User: The target is a DUF4165 domain-containing protein from Enterobacteriaceae, possibly just one domain of it. Where does this 94-residue minibinder sit?

Target: MTLNLISGLDRYERVTVTRDSDKKVMYSSVSTKTSVADRIVAADGTEYYGKDMVLPALGEGTFTVVNETLDIRQTVVSTSTYHFIVD

Starting binder: SRPRFLDEATWIFPDDDGGTLLEVTLIGKTVTLKSDDKDLLALLSGDADIVGDNEVTFFFDNEDDIDDLLFSLSKKGKKNGYDLEFNILEITDN

The predicted pose of the binder on its target:
């Protein structure tokens, strides 16, 4: 099971996956700065920067993904929250 | 077992004093922008379907157009001194 983080910006990203039932942290990582080697070009010519994160076995349940975008001083400049289910 | 994203996501951009500069919410195929910064909201409200006082709304037919909107908001923000990065998460069963 893989999360792919797609961004149009060159930033550090801190990703945390939490199981909703007991709030256990299932996965945590801080990506390195996105590079040209991570570039993805969409069919319309739009360029993205992608990072693949291989998750451990999660089991069935609901999960929350929080992604924090960091500047070079490690200040959070944005936070995104997603929810997914494994059923 | 098959993973799938639920049809909601939220992006929060803080202001300088611990409040929220911009909140963006996706539910289904509807994107809503909320801000007390009227200049920022006006900047981002281009092709919005509904324009409210502190809120603008975009309706979409497909998810690719949503991604295009989010990256467009990032570009508009950067051009005007707002550091708005929108990330998109995908999940795959492998």
């Amino acid at each position: 099971m893989t999360l792919n983080l797609i961004s149009g910006l060159d930033r550090y990203e801190r990703v945390t996956v939490t199981r909703d039932s007991d709030k256990k942290v299932m996965y945590s990582s801080v990506s390195t700065k996105t590079s040209v080697a991570d570039r993805i070009v969409a069919a319309d010519g739009t360029e993205y920067y992608g990072k693949d994160m291989v998750l451990p076995a999660l089991g069935e349940g609901t999960f929350t993904v929080v992604n924090e975008t960091l500047d070079i001083r490690q200040t959070v400049v944005s936070t995104s929250t997603y929810h997914f289910i494994v059923d | 077992s098959r993973p799938r994203f639920l049809d909601e996501a939220t992006w929060i951009f803080p202001d300088d004093d611990g409040g929220t500069l911009l909140e963006v919410t996706l539910i289904g195929k509807t994107v809503t922008l909320k801000s007390d910064d009227k200049d920022l909201l006006a900047l981002l409200s281009g092709d919005a379907d509904i324009v409210g006082d502190n809120e603008v709304t975009f309706f979409f037919d497909n998810e690719d157009d949503i991604d295009d909107l989010l990256f467009s908001l990032s570009k508009k923000g950067k051009k005007n001194g707002y550091d708005l990065e929108f990330n998109i998460l995908e999940i795959t069963d492998n």

Model: The site consists mostly of strands. Binder residues 4 to 12 pair backbone to backbone with target T79 to I85, while binder residues 88 to 92 pair with target T2 to I6. Every structure and outcome here is computed, and none is measured in an assay.

User: Does the binder mutant F5->V/N87->Y reduce binding?

Model: Yes, predicted binding falls sharply, so the starting design remains the baseline. Binder loop residue F5 rests against target Y82, H83 and F84, whereas the smaller valine only grazes the last two. Binder Y87 keeps its hydrogen bond to target T69 and adds one to E13, but binder L89 loses its backbone bond to target Y82. Either replacement could be responsible.

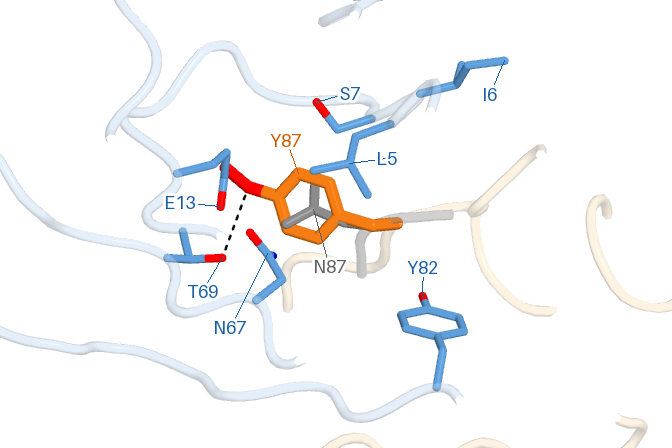
N87->Y near target L5, E13 and T69, with the old side chain gray, the new one orange and target residues blue. Here and below, any dashes link polar atoms that lie close in one sampled model; a bond that most other predictions lack is treated as absent in the text.

User: Consider I12->N/F86->H. Does it raise, lower or preserve binding?

Model: It preserves predicted binding, and the baseline stays. Binder strand position 12 holds target T79 through its backbone, which asparagine can do as well as isoleucine. Binder loop position 86 only brushes the target with either ring.

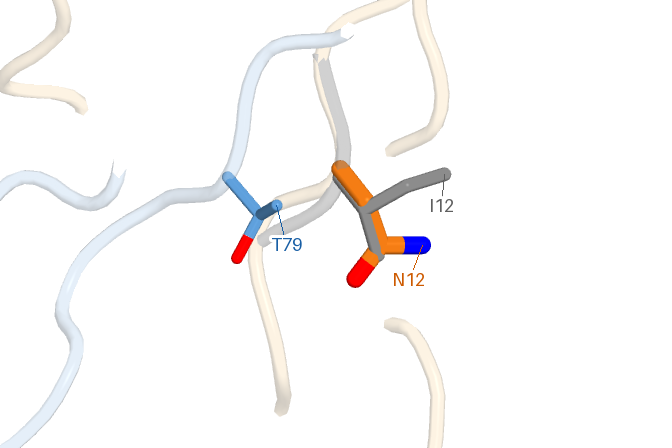
I12->N beside target T79.

User: Is S1->Y/I12->L an upgrade?

Model: No, more of a predicted sidegrade, and it is not kept. Binder Y1 settles against target E60, V86 and D87, which serine hardly reaches, and binder L12 retains the backbone pairing. Losses elsewhere, including the salt bridge from binder D83 to target R11, may offset the gain.

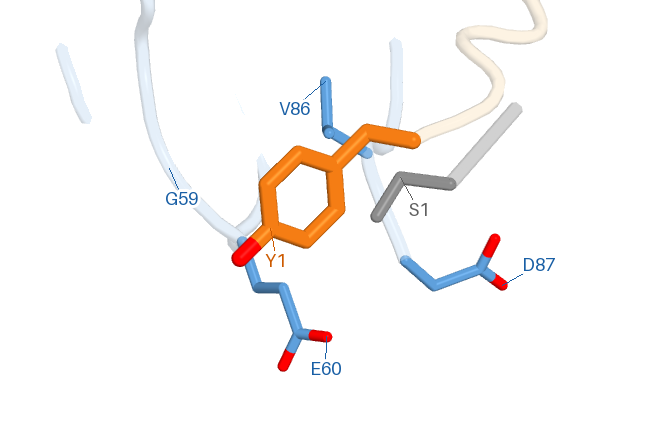
S1->Y near target E60, V86 and D87.

User: Does F5->Y/L84->R weaken binding?

Model: Yes, greatly in the prediction, so it is dropped. Binder Y5 loses phenylalanine's packing on target Y82 to F84, and binder L6 lets go of target H83 and I85. Binder I12 gains a backbone bond to target T81, suggesting that the strand slips. Binder R84 only skims target V77, but replacing a leucine with no steady target contact might disturb the binder's own fold.

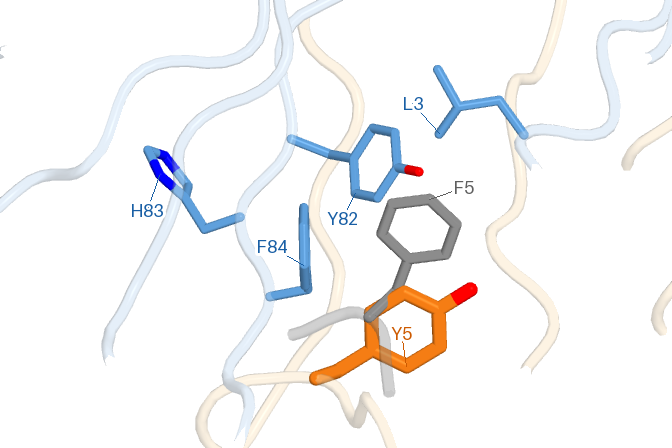
F5->Y near target Y82, H83 and F84.

User: Consider R4->M/L89->Y. Which way does binding move?

Model: Predicted binding goes down, and the baseline stands. Binder M4 loses arginine's packing and backbone bond with target I85. In the binder's last strand, Y89 extends leucine's contacts with target L5, V65 and Y82 to L3 and N67, but loses the backbone bond to Y82. The lost bonds may outweigh the broader packing.

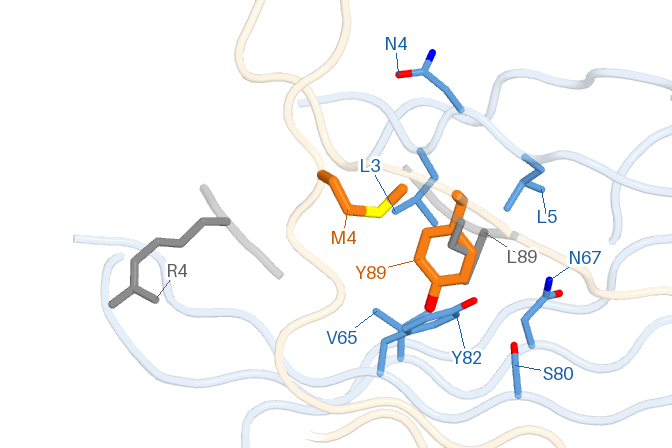
L89->Y and R4->M, with target L3, L5, V65 and Y82.

User: Is L84->K/E85->Y an upgrade?

Model: No, a large predicted downgrade, and it is discarded. Binder loop residue E85 lies against target L9 and forms a salt bridge with R11. Uncharged tyrosine cannot make that bridge and rests on target S7 and G8 instead. Binder K84 hardly reaches the target. Both mutants with a positive charge at 84 fare badly, though neither isolates it.

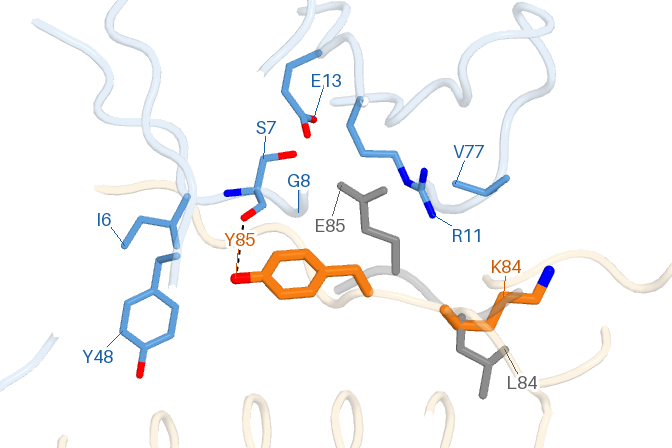
E85->Y and L84->K, with target S7, G8, R11 and V77.

User: Does W11->H/P14->L reduce binding?

Model: No, it increases predicted binding, and this mutant becomes the baseline. Binder H11 keeps tryptophan's packing on target S80 and Y82 and adds a hydrogen bond to S80. Binder L14 packs against target V76 as well as V77, and forms a backbone bond with V77. Unlike proline, leucine has a backbone NH to donate, which plausibly extends the strand pairing. The share due to each replacement is unknown.

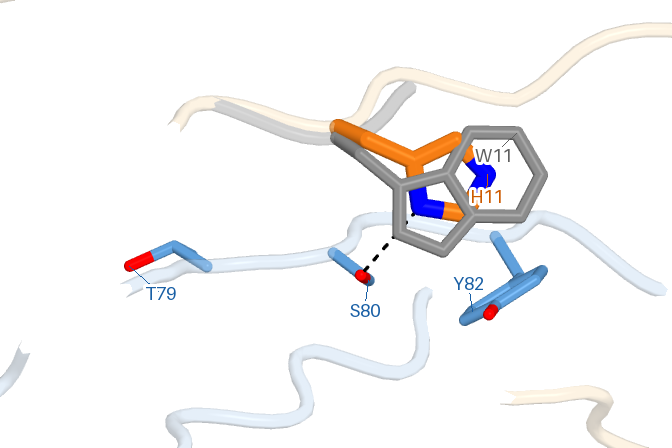
W11->H beside target S80 and Y82.

User: Consider A9->G/N87->Q. Is binding raised, lowered or preserved?

Model: Preserved in the prediction, so the baseline carries on. Binder G9 lacks the methyl group that touches target Y82. Binder Q87 keeps a hydrogen bond to target T69 and finds S78, while giving up asparagine's other contacts, including those to E13 and N67. That particular polar network seems dispensable.

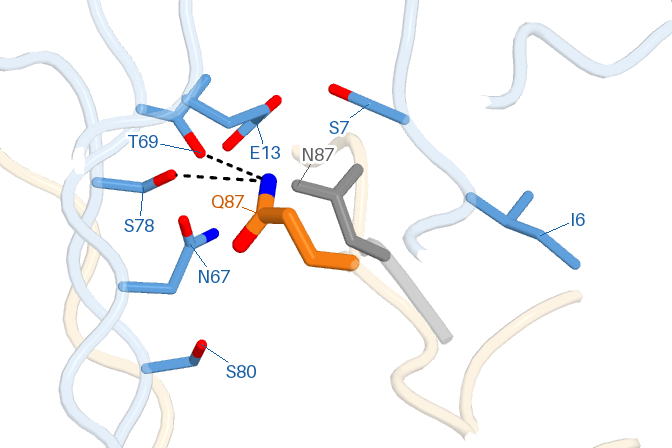
N87->Q near target E13, N67, T69 and S78.

User: Is R4->Q/T10->Q an upgrade?

Model: No, a predicted sidegrade that is not adopted. Binder Q4 gives up arginine's packing on target I85 and its salt bridge to D87. Yet binder positions 4 and 10 keep their backbone bonds to target I85 and T81, which may matter more than their side chains.

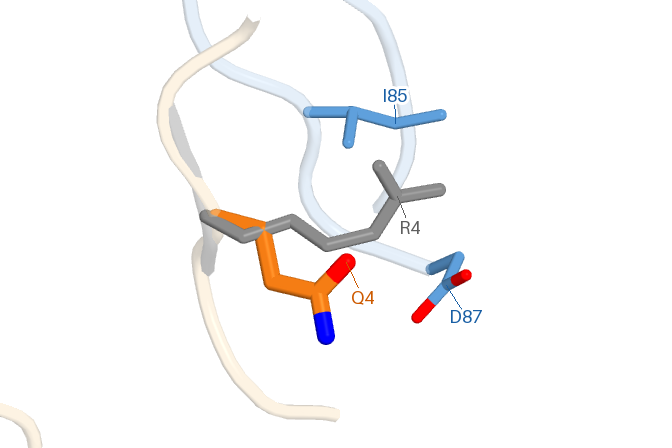
R4->Q beside target I85 and D87.

User: Does S1->K/F13->R reduce binding?

Model: Yes, predicted binding drops steeply, and the baseline stays. Binder K1 has no lasting target contact. Binder R13 trades phenylalanine's packing on target S78 for backbone bonds with S78 and T79. The backbone bond to target T81 also passes from binder T10 to H11. This suggests that the strand shifts out of register, perhaps for want of the ring.

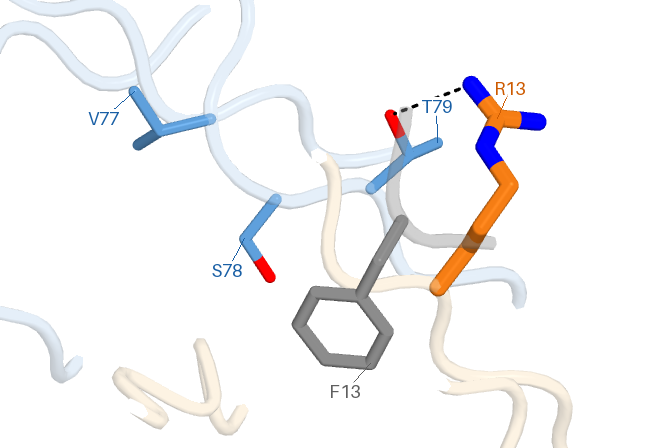
F13->R near target V77, S78 and T79.

User: Consider T10->E/L89->E. What happens to binding?

Model: Predicted binding is about the same, and neither replacement is kept. Binder E10 still pairs with target T81. Binder E89 touches target L5 and Y82 but loses leucine's contacts with L3 and V65. A charge beside such hydrophobic residues would usually be costly, and the contacts do not explain the tolerance.

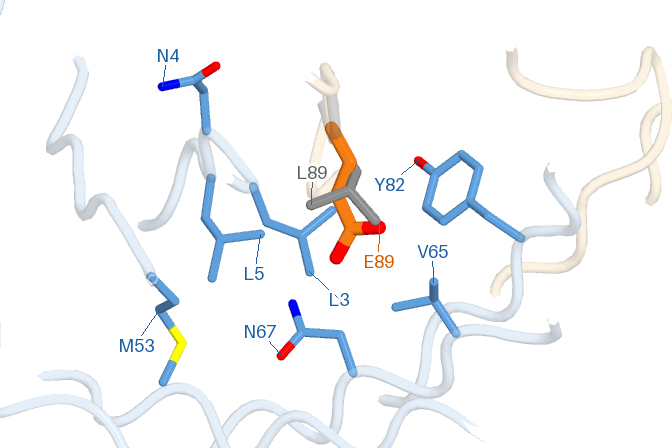
L89->E among target L3, L5, V65 and Y82.

User: Is E8->T/I88->L an upgrade?

Model: No, the prediction is level and the baseline is unchanged. Binder loop position 8 only skims target T81 to H83 either way. Binder L88 keeps the backbone bond with target I6 and adds hydrophobic packing on it, with no evident net benefit.

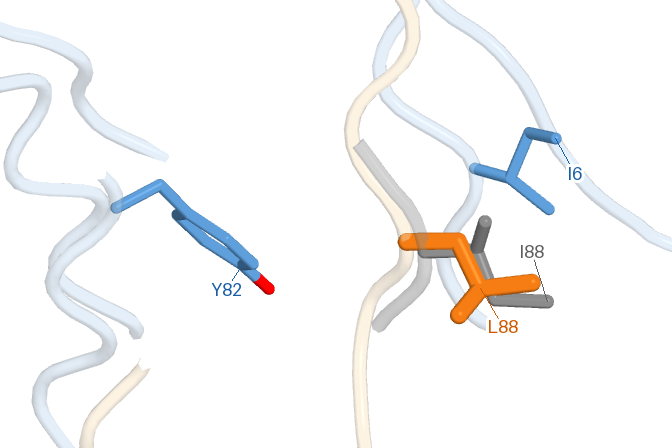
I88->L with target I6 and Y82.

User: Does F13->Y/L89->I reduce binding?

Model: No, predicted binding holds, and so does the baseline. Binder Y13 lies against target S78 as phenylalanine does. Binder I89 retains target L3, L5 and Y82 while exchanging V65 for N67. Both replacements conserve size and character, which likely explains the result.

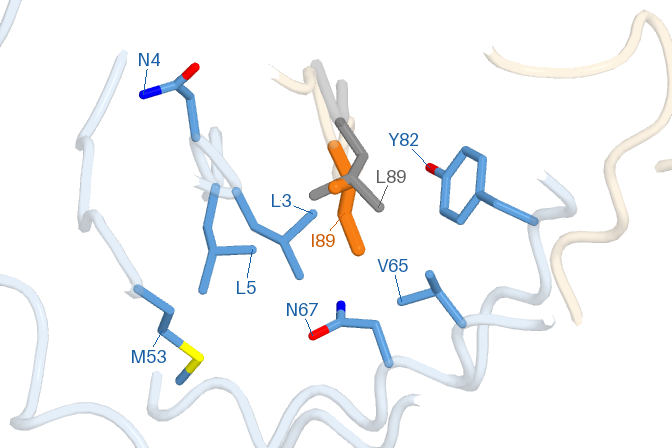
L89->I among target L3, L5, N67 and Y82.

User: Consider F5->P/L6->V. Does it raise, lower or preserve binding?

Model: It preserves predicted binding and is not carried forward. Binder P5 loses the ring's packing on target Y82 and F84. Binder V6 keeps the backbone bond to target H83 and the packing on H83 and I85, and adds F84, possibly compensating. A ring at binder position 5 therefore does not look essential.

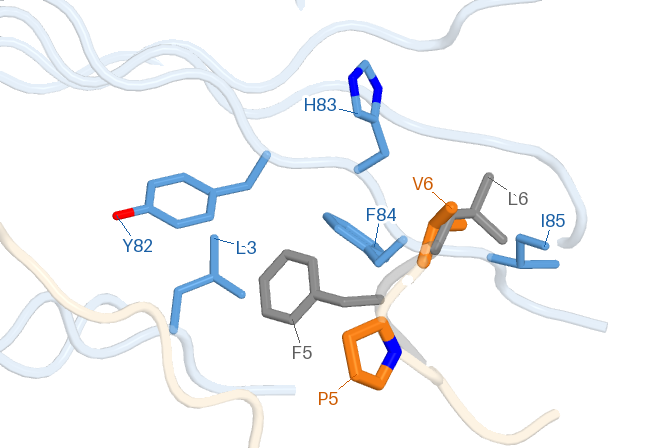
L6->V and F5->P along target Y82 to I85.

User: Is S1->Y/H11->S an upgrade?

Model: No, a predicted downgrade, so it is set aside. Binder Y1 again packs on target E60, V86 and D87. Binder S11 keeps the hydrogen bond to target S80 but loses histidine's packing on S80 and Y82. Since the earlier mutant with S1->Y comes out level, the missing ring is the likelier cause.

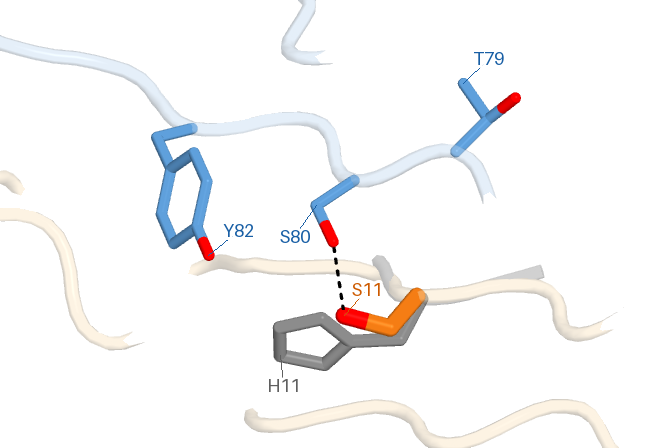
H11->S beside target S80 and Y82.

User: Does E8->P/H11->W reduce binding?

Model: No, predicted binding rises, making this the new baseline, with L14 retained. Binder W11 returns to pack on target S80 and Y82 without histidine's hydrogen bond, so covering that surface may matter more than bonding to it. Binder P8 touches the target as lightly as glutamate does, but might stiffen its loop. Binder L89 also regains its backbone bond to target Y82. Neither replacement can be credited alone.

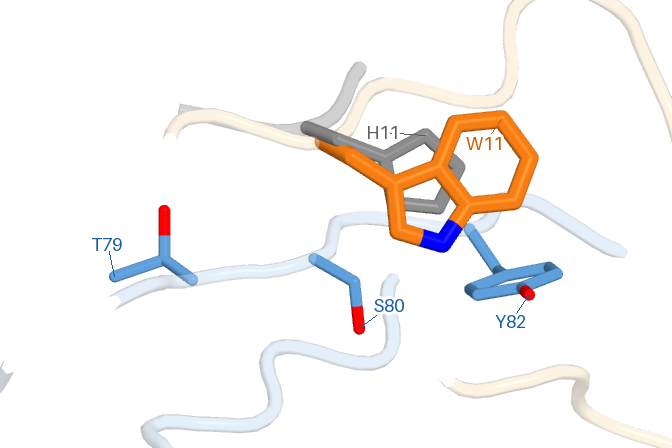
H11->W beside target S80 and Y82.

User: Consider D16->K/A48->K. Where does that leave binding?

Model: About where it is, by the prediction, and the baseline stays. Neither binder position has a steady target contact before or after, so the added positive charge probably has nothing to engage.

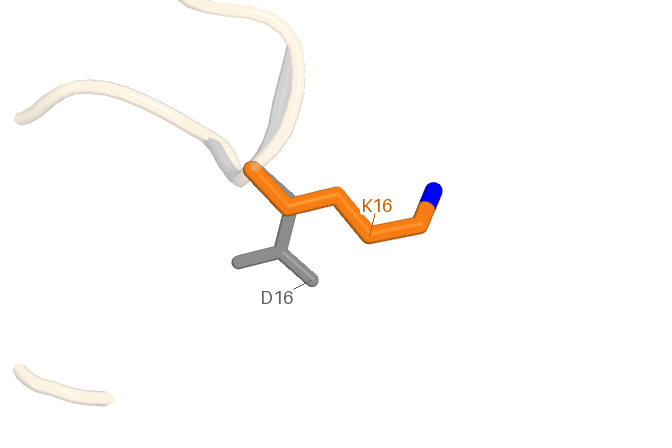
D16->K, with no target residue close enough to be drawn.

User: Is F5->R/N87->W an upgrade?

Model: No, a predicted sidegrade, and it is not kept. Binder R5 still rests on target Y82. Binder W87 loses asparagine's hydrogen bond to target S80 but spreads across L5, E13, V15, V65, N67, S80 and Y82. Meanwhile binder W11 comes off target S80 and binder E85 off G8 and L9, so the bulky ring may displace as much as it adds.

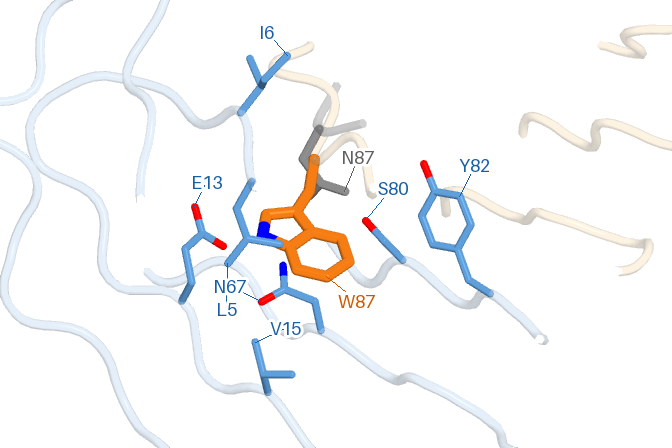
N87->W among target L5, E13, V15, N67, S80 and Y82.

User: Does T10->S/D83->Y reduce binding?

Model: No, predicted binding holds, leaving the baseline in place. Binder S10 maintains the backbone bond to target T81. Binder Y83 loses aspartate's salt bridge with target R11, but binder E85 forms one instead, which may make up for it.

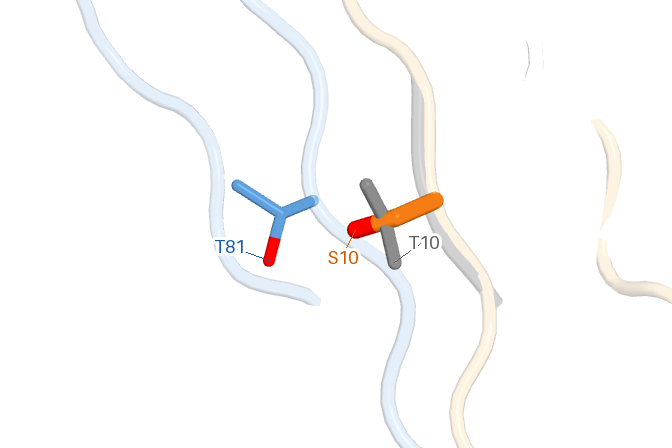
T10->S beside target T81.

User: Which design is best overall?

Model: The one carrying E8->P/P14->L relative to the start, with tryptophan back at position 11. It is predicted to bind far better than the starting design, and its modelled interface is confident.

Final binder: SRPRFLDPATWIFLDDDGGTLLEVTLIGKTVTLKSDDKDLLALLSGDADIVGDNEVTFFFDNEDDIDDLLFSLSKKGKKNGYDLEFNILEITDN

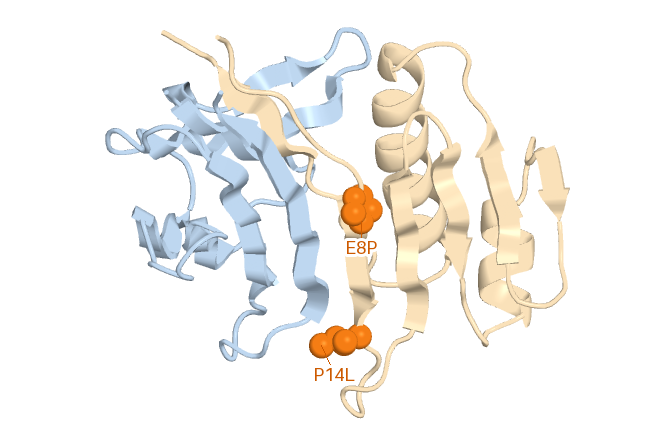
The whole final complex, with the target pale blue, the binder pale orange and side chains that differ from the start as orange spheres.

User: What does this target want from a binder?

Model: The predictions favor backbone pairing along both target segments: binder positions 4, 6, 10, 12 and 14 with target I85, H83, T81, T79 and V77, and binder 88, 90 and 92 with target I6, N4 and T2. Binder positions 10 and 12 accept varied side chains.

On the binder, they favor a ring at 11 over target S80 and Y82, an aromatic at 13 against target S78, leucine at 14 by target V76 and V77, and proline at 8, although these preferences come from paired replacements. The best design also places hydrophobic side chains at 6, 89 and 91 against the target's L3, L5, F84 and I85 surface, and an acid at 83 or 85 can meet target R11.

Extra bulk at binder 1 or 87 brings no predicted gain. The predictions caution against anything that shifts the strand register, and against replacements found only in poorer mutants, notably valine or tyrosine at 5, methionine at 4, serine at 11, arginine at 13, a positive charge at 84, and tyrosine at 85, 87 or 89.